# Fitting a minibinder to the strands and loops of an mRNA interferase

A binder for this mRNA interferase from Bacillota has a mixed surface to satisfy. Greasy side chains on the target's strands and loops lie beside asparagines and charged residues, so the binder must cover nonpolar patches without stranding polar groups away from water. Every structure and binding outcome here is a computer prediction, not a measurement.

Target sequence: MVLERPKTNNQPIKVHNNIRRGSIWVADISGVEGSIQGGSNRPVVVLQNEIGNRFAPTVIIAPLSSSTTKRKLPTHVEIPTNNGVLRESIVLLEQVRVIDQWCLINEVTQLSDEIMIQVDKALAISVGLGYLFNK

The starting design, a 68-residue helical minibinder: QSERDLRRALRDARRIVTGLSESGVVDDPETLARLARQNMDQNYPDLSPRNRRRYERALRRMVRRALQ

Folding the sequences together gives this model.
């Protein structure tokens, strides 16, 4: 199946051909009103598999925050400074969600494989699959 | 058409700069500007030299404001 861009108000919809699992993007997540007040553009990490990234109209993401004032959760993954462009940050896997791919505005950087292993564990915990990483 | 592209480029730049700075994930002014320019270069390659200069001026103000 070939992905087709929706047409709205005669504006072209940008098609991203570089969406990869583990990439960090600035995204418009204002359409998710249950968790965040008003419109918001935030950094997010892509969690979706590459078949979905290439062929789906949507993408599965989790947001980043620099705040460490909140309680640490097993669904939080710390990202060290100077991982390309980021100051020390936290990925919030308990806030996983789906958005339209056109909500991705700009790629920021790519997380390392080492960090993505931690993200995988935290995501599994968030969705009740933590047992896959324990014995 | 050209003015529409400049407006869109600046809207995207504002979303990038404020989204990264307000979240606290990027706080380096050179990095914010680089990411915004990358977006402009990728998505609006046909901006005139005049409109590229207008973009640069607005971007500098935008970044200063975001980091105050």
């Amino acid at each position: 199946m070939v992905l087709e861009r929706p047409k709205t108000n005669n504006q072209p919809i940008k098609v991203h051909n570089n969406i990869r699992r583990g990439s960090i993007w600035v995204a418009d997540i204002s359409g998710v009103e249950g968790s965040i007040q008003g419109g918001s553009n935030r950094p997010v990490v892509v969690l979706q598999n590459e078949i979905g990234n290439r062929f789906a109209p949507t993408v599965i993401i989790a947001p980043l925050s620099s705040s460490t004032t909140k309680r640490k959760l097993p669904t939080h993954v710390e990202i060290p400074t100077n991982n390309g462009v980021l100051r020390e940050s936290i990925v919030l896997l308990e806030q996983v969600r789906v958005i339209d791919q056109w909500c991705l505005i700009n790629e920021v950087t790519q997380l390392s494989d080492e960090i993505m292993i931690q993200v995988d564990k935290a995501l599994a915990i968030s969705v009740g699959l933590g047992y896959l990483f324990n014995k | 058409q050209s003015e529409r592209d400049l407006r869109r480029a600046l809207r995207d730049a504002r979303r990038i700069v404020t989204g990264l700075s307000e979240s606290g994930v990027v706080d380096d002014p050179e990095t914010l500007a680089r990411l915004a320019r990358q977006n402009m270069d990728q998505n609006y390659p046909d901006l005139s030299p005049r409109n590229r200069r207008r973009y640069e001026r607005a971007l500098r103000r935008m970044v200063r404001r975001a980091l105050q």

The binder meets the target with its first helix, the following loop and its second helix. Each candidate makes several swaps in the running best, initially the starting design. Swapped positions always belong to the binder.

## The first helix and its neighbors

With I16->V/L20->Q/R34->Q/L35->M, predicted affinity falls sharply. In the starting design, L20 lies against the target's V26, P43 and V108, and I16 against its I105 and N106. The candidate has no reliable docked position, plausibly because glutamine puts a polar amide on a greasy patch while valine shortens the reach of position 16.

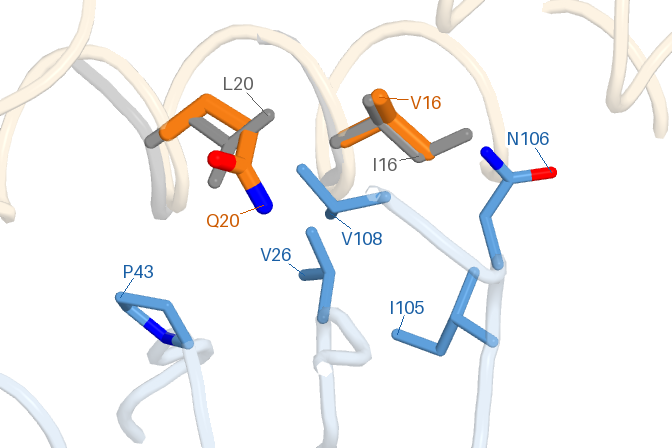
L20->Q and I16->V on the earlier pose near target V26, P43, I105 and V108, with old side chains gray, new ones orange and target residues blue. These views use one predicted model apiece and draw its polar contacts as dashes; the text counts only contacts that most of the models share.

G19->E/L20->Q/D27->S/N43->T is predicted to be highly detrimental to binding, leaving no convincing placement. Besides repeating the polar swap at 20, it removes the charge that pairs D27 with target R87. It also puts a long acid where glycine only grazes target N41, R42 and P43.

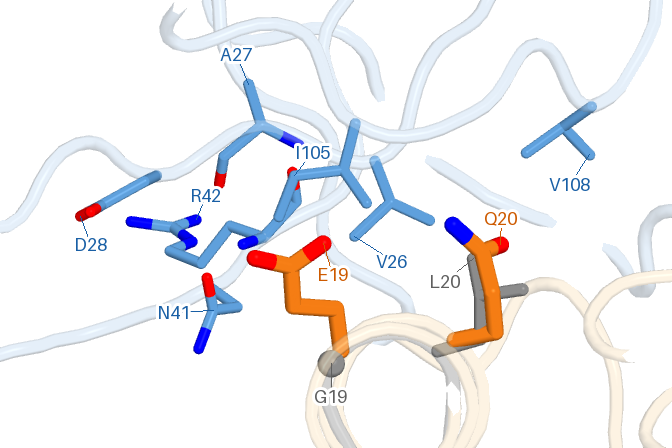
L20->Q and G19->E on the earlier pose, near target V26, D28, N41 and V108.

After R15->V/I16->H/L20->Q/V26->T, expected affinity is much lower and docking is uncertain. Valine cannot reproduce R15's salt bridge with target D28 or its hydrogen bond to target N41, and the other swaps make nonpolar positions more polar. L20->Q is common to the candidates so far, but its own share of the loss is unknown.

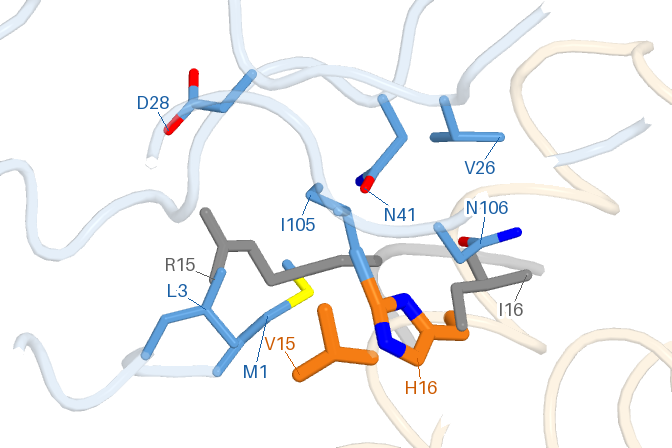
R15->V and I16->H near target D28, N41, I105 and N106.

The binder carrying G19->A/M40->L/Y44->F greatly underperforms the running best in modelled binding. The new methyl group at 19 rests on target N41 and I105, while positions 40 and 44 make no lasting target contact before or after. The binder shifts, losing R15's packing against target N41, I16's against target I105 and V25's against target L64. Those losses may outweigh the gain.

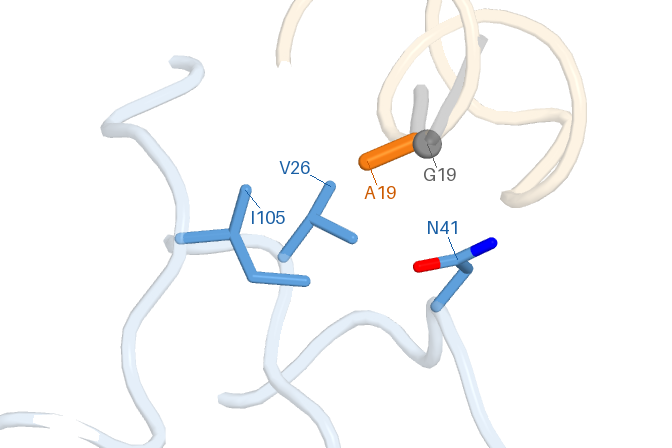
G19->A near target V26, N41 and I105, with the old binder overlaid on the new pose.

## The loop and its flanking helices

According to the prediction, L20->M/S23->L/G24->Y/L35->T makes the binder much worse at holding the target, with no dependable pose. S23 originally sits against target P43 and makes a backbone hydrogen bond with target S66. Larger residues at 23 and 24 may crowd that close approach, and threonine offers target V108 less nonpolar surface than L35 does.

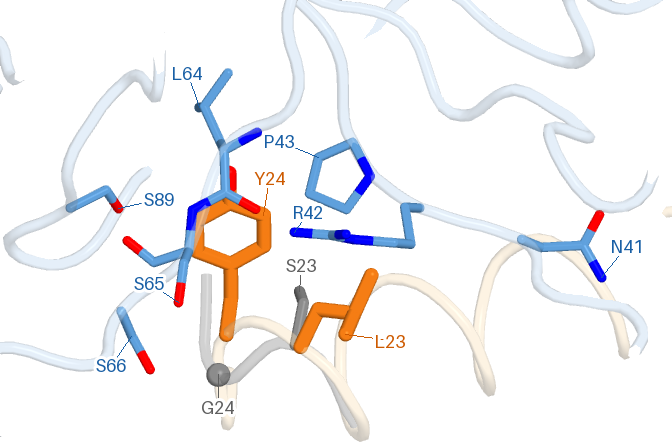
G24->Y and S23->L on the earlier pose, near target P43, L64 and S66.

For R15->K/S23->F/V25->M/L35->Y, computed affinity drops steeply and no clear complex emerges. V25 normally nestles among target P43, L64 and L86, its backbone hydrogen-bonded to that of target R87. Methionine, with phenylalanine nearby, may be too much for this space. Lysine keeps the charge at 15 but not arginine's hydrogen-bonding geometry.

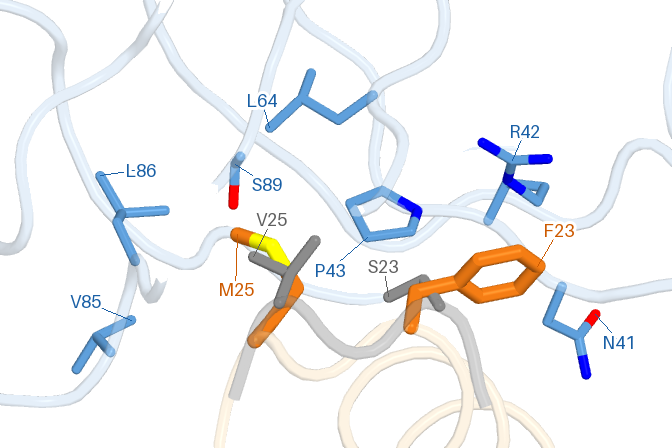
V25->M and S23->F near target P43, L64 and L86.

G19->A/T31->V/Y44->F is predicted to harm binding badly, and its placement is unresolved. In the running best, G19 only skims the target, T31 brushes target V85, and Y44 has no stable contact. These slight contacts do not explain so large a loss.

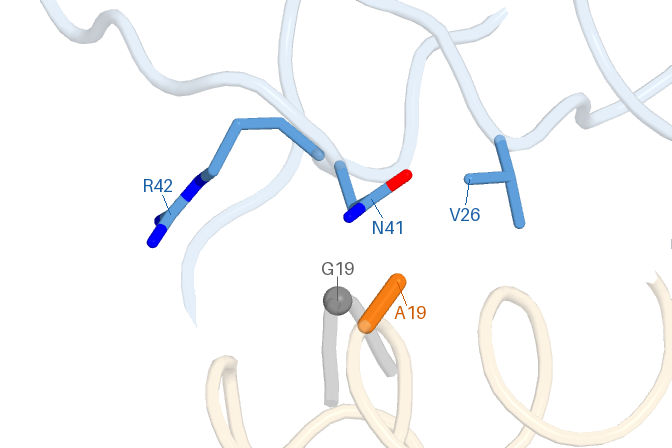
G19->A near target V26, N41 and R42.

After I16->M/G24->K/V25->T/R34->E, predicted affinity is far lower, without a trustworthy pose. Threonine keeps valine's shape but brings a hydroxyl to the greasy patch at target P43, L64 and L86. Losing G24 may also strain the loop, since glycine allows backbone angles that other residues resist.

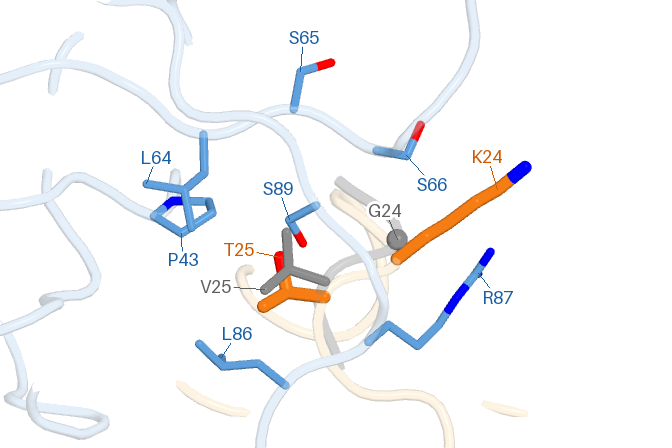
V25->T and G24->K near target P43, L64, S66 and R87.

With I16->L/S23->Y/G24->Q/N39->T, the binder falls well short of the running best in modelled binding and finds no definite position. N39 originally hydrogen-bonds to target N106 and the backbone of target I105, which the shorter threonine may not reach. Positions 23 and 24 again gain bulk close to target S66.

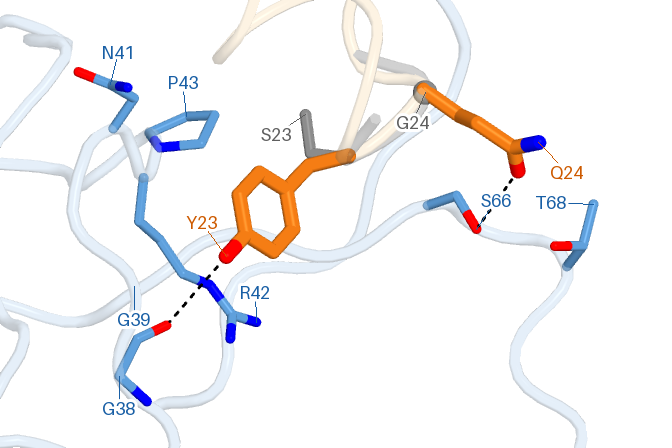
S23->Y and G24->Q near target R42, P43 and S66.

## Polar contacts and side-chain size

According to the prediction, R8->Q/R15->Q/Y44->F greatly weakens the binder's hold, leaving the docking in doubt. Of these positions, only R15 steadily touches the target, and neutral glutamine cannot keep its salt bridge with target D28. That is a plausible cause, although Y44->F also appears in two earlier losses.

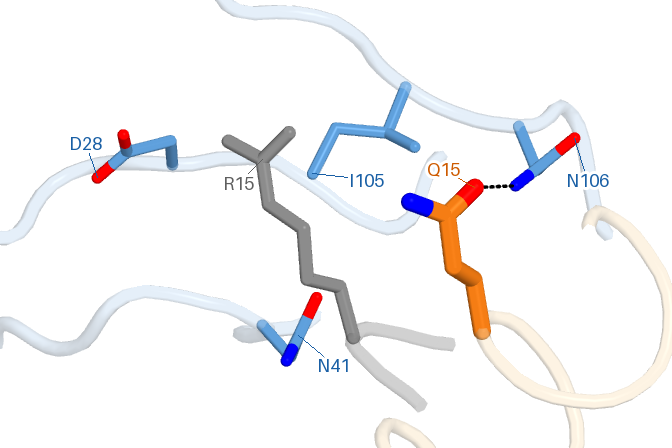
R15->Q near target D28, N41 and I105.

For S23->A/V25->L/N43->D, expected affinity falls a long way, and no pose is credible. Alanine drops a hydroxyl beside target P43, leucine enlarges the side chain facing target L64 and L86, and aspartate replaces an asparagine that hardly reaches target K14. Such modest swaps suggest that the loop's fit may depend on exact shape.

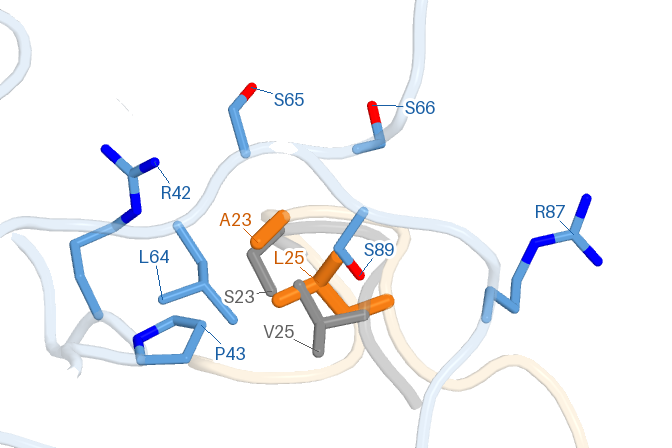
V25->L and S23->A near target P43, L64, S66 and R87.

## Helix faces and residues away from the target

R4->E/G19->A/M40->L/Y55->L is predicted to be beneficial for binding. Alanine again settles on target N41 and I105, and the other swapped positions have no lasting target contact. As the binder shifts, E22 gains a hydrogen bond to target N41 and S23 meets target V26. Meanwhile R15, I16 and L20 give up packing against target N41, I105 and V26, respectively.

G19->A and M40->L also appear together in a losing candidate, so they do not suffice. The difference lies in keeping Y44 or adding R4->E and Y55->L, perhaps through effects on the binder's own fold. All four swaps carry forward into the new running best.

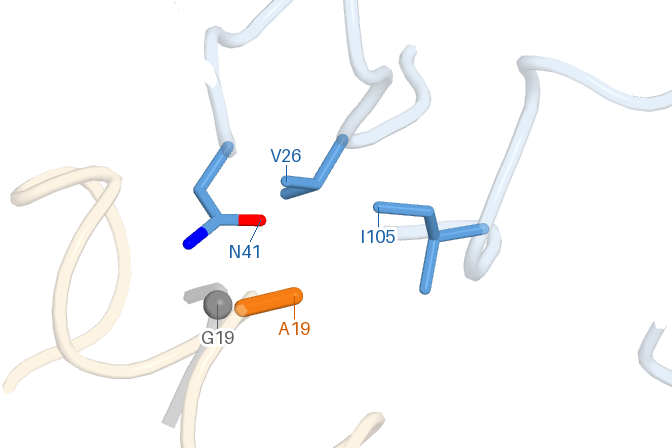
G19->A near target V26, N41 and I105, with the old binder overlaid on the new pose.

After T31->V/L32->M/D46->E, computed affinity is higher. T31 already rests on target V85 in the shifted pose, and valine keeps that contact with a methyl in place of a hydroxyl, a likely better match. Positions 32 and 46 make no steady target contact, but indirect effects remain possible, and T31->V also features in an earlier loss. All three swaps join the running best.

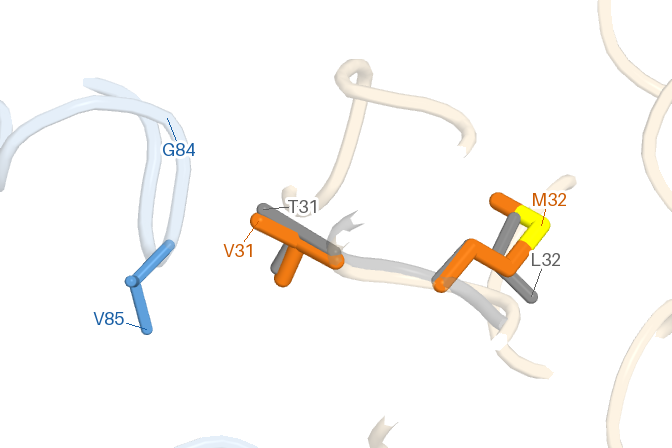
T31->V and L32->M, shown with target G84 and V85.

## Around the target's N41 and P43

The binder carrying D12->S/A19->V/A36->Q trails the running best by a wide margin in predicted binding, with no secure placement. A19 fits against target N41 and I105, where branched valine may be too large. The other swaps alter D12's contact with target I13 and enlarge a residue that just grazes target N106.

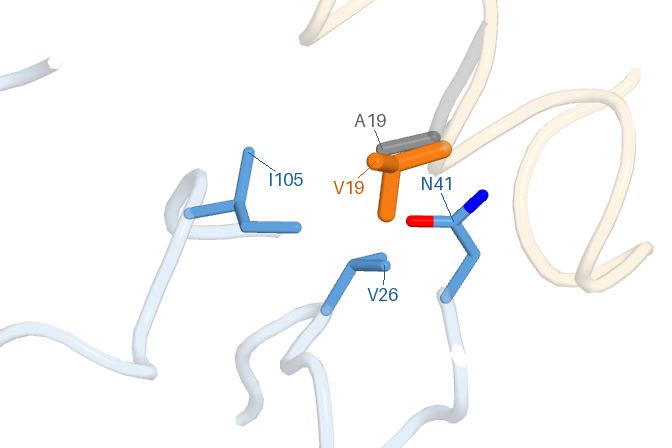
A19->V on the earlier pose, near target V26, N41 and I105.

According to the prediction, I16->L/S23->A/V25->E/V26->I leaves the binder far less able to hold the target or adopt a clear pose. Glutamate puts a charge where V25 touches target P43 and L86, probably a costly burial. I16's fit against target I13 and N106 and S23's against target V26 may suffer too.

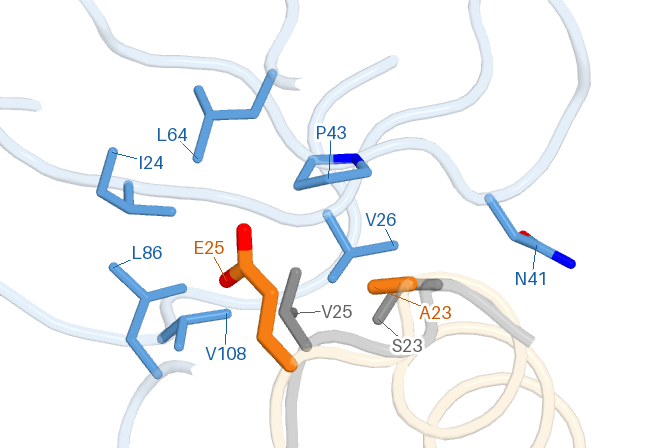
V25->E and S23->A on the earlier pose, near target V26, P43 and L86.

For E22->F/V25->Y/L35->M, modelled affinity plunges and the docking is unreliable. Phenylalanine cannot make E22's hydrogen bond to target N41, and tyrosine is probably too bulky for V25's place beside target P43 and L86. Methionine also reshapes the contact with target V108.

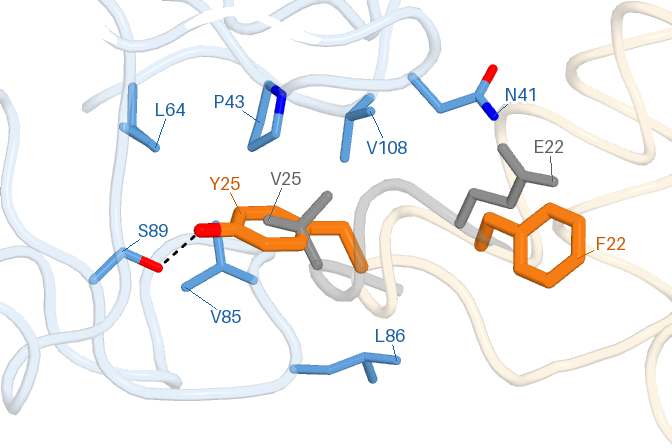
V25->Y and E22->F near target N41, P43 and L86.

## What this target asks of a binder

The best design overall combines R4->E/G19->A/M40->L/Y55->L with T31->V/L32->M/D46->E. It is predicted to bind far better than the starting design, with a confidently modelled interface.

Final sequence: QSEEDLRRALRDARRIVTALSESGVVDDPEVMARLARQNLDQNYPELSPRNRRRLERALRRMVRRALQ

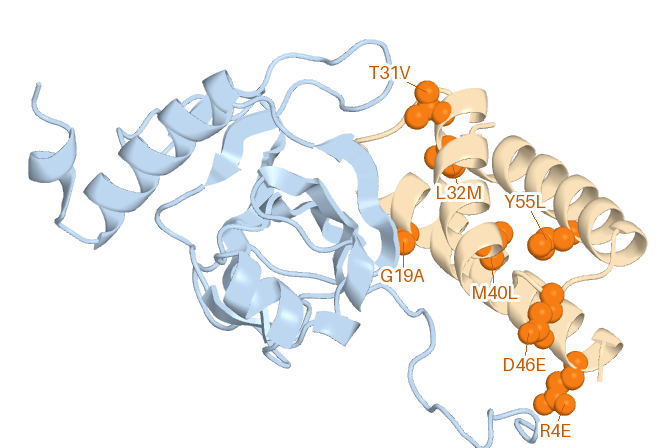
The final complex, with the target pale blue, the binder pale orange and side chains that differ from the start as orange spheres.

The predictions favor closely fitted nonpolar side chains on the binder: I16 against target I13 and N106, A19 against target N41 and I105, V31 against target V85, and L35 against target V108. In the loop, they favor a small S23 beside target V26, glycine at 24, and V25 against target P43 and L86, its backbone bonded to target R87.

Hydrogen-bonding side chains complete the modelled interface, with binder E22 meeting target N41, binder N39 meeting target N106, and binder N43 meeting the backbone of target K14. The binder's D12 and R15 lie against target I13, and its D27 against target R87.

Because swaps always come in groups, the warnings about single positions are inferences. The predictions favor keeping the binder's R15, L20 and Y44, and avoiding anything larger than alanine at 19, added bulk at 23 through 25, and polar or charged side chains in place of V25.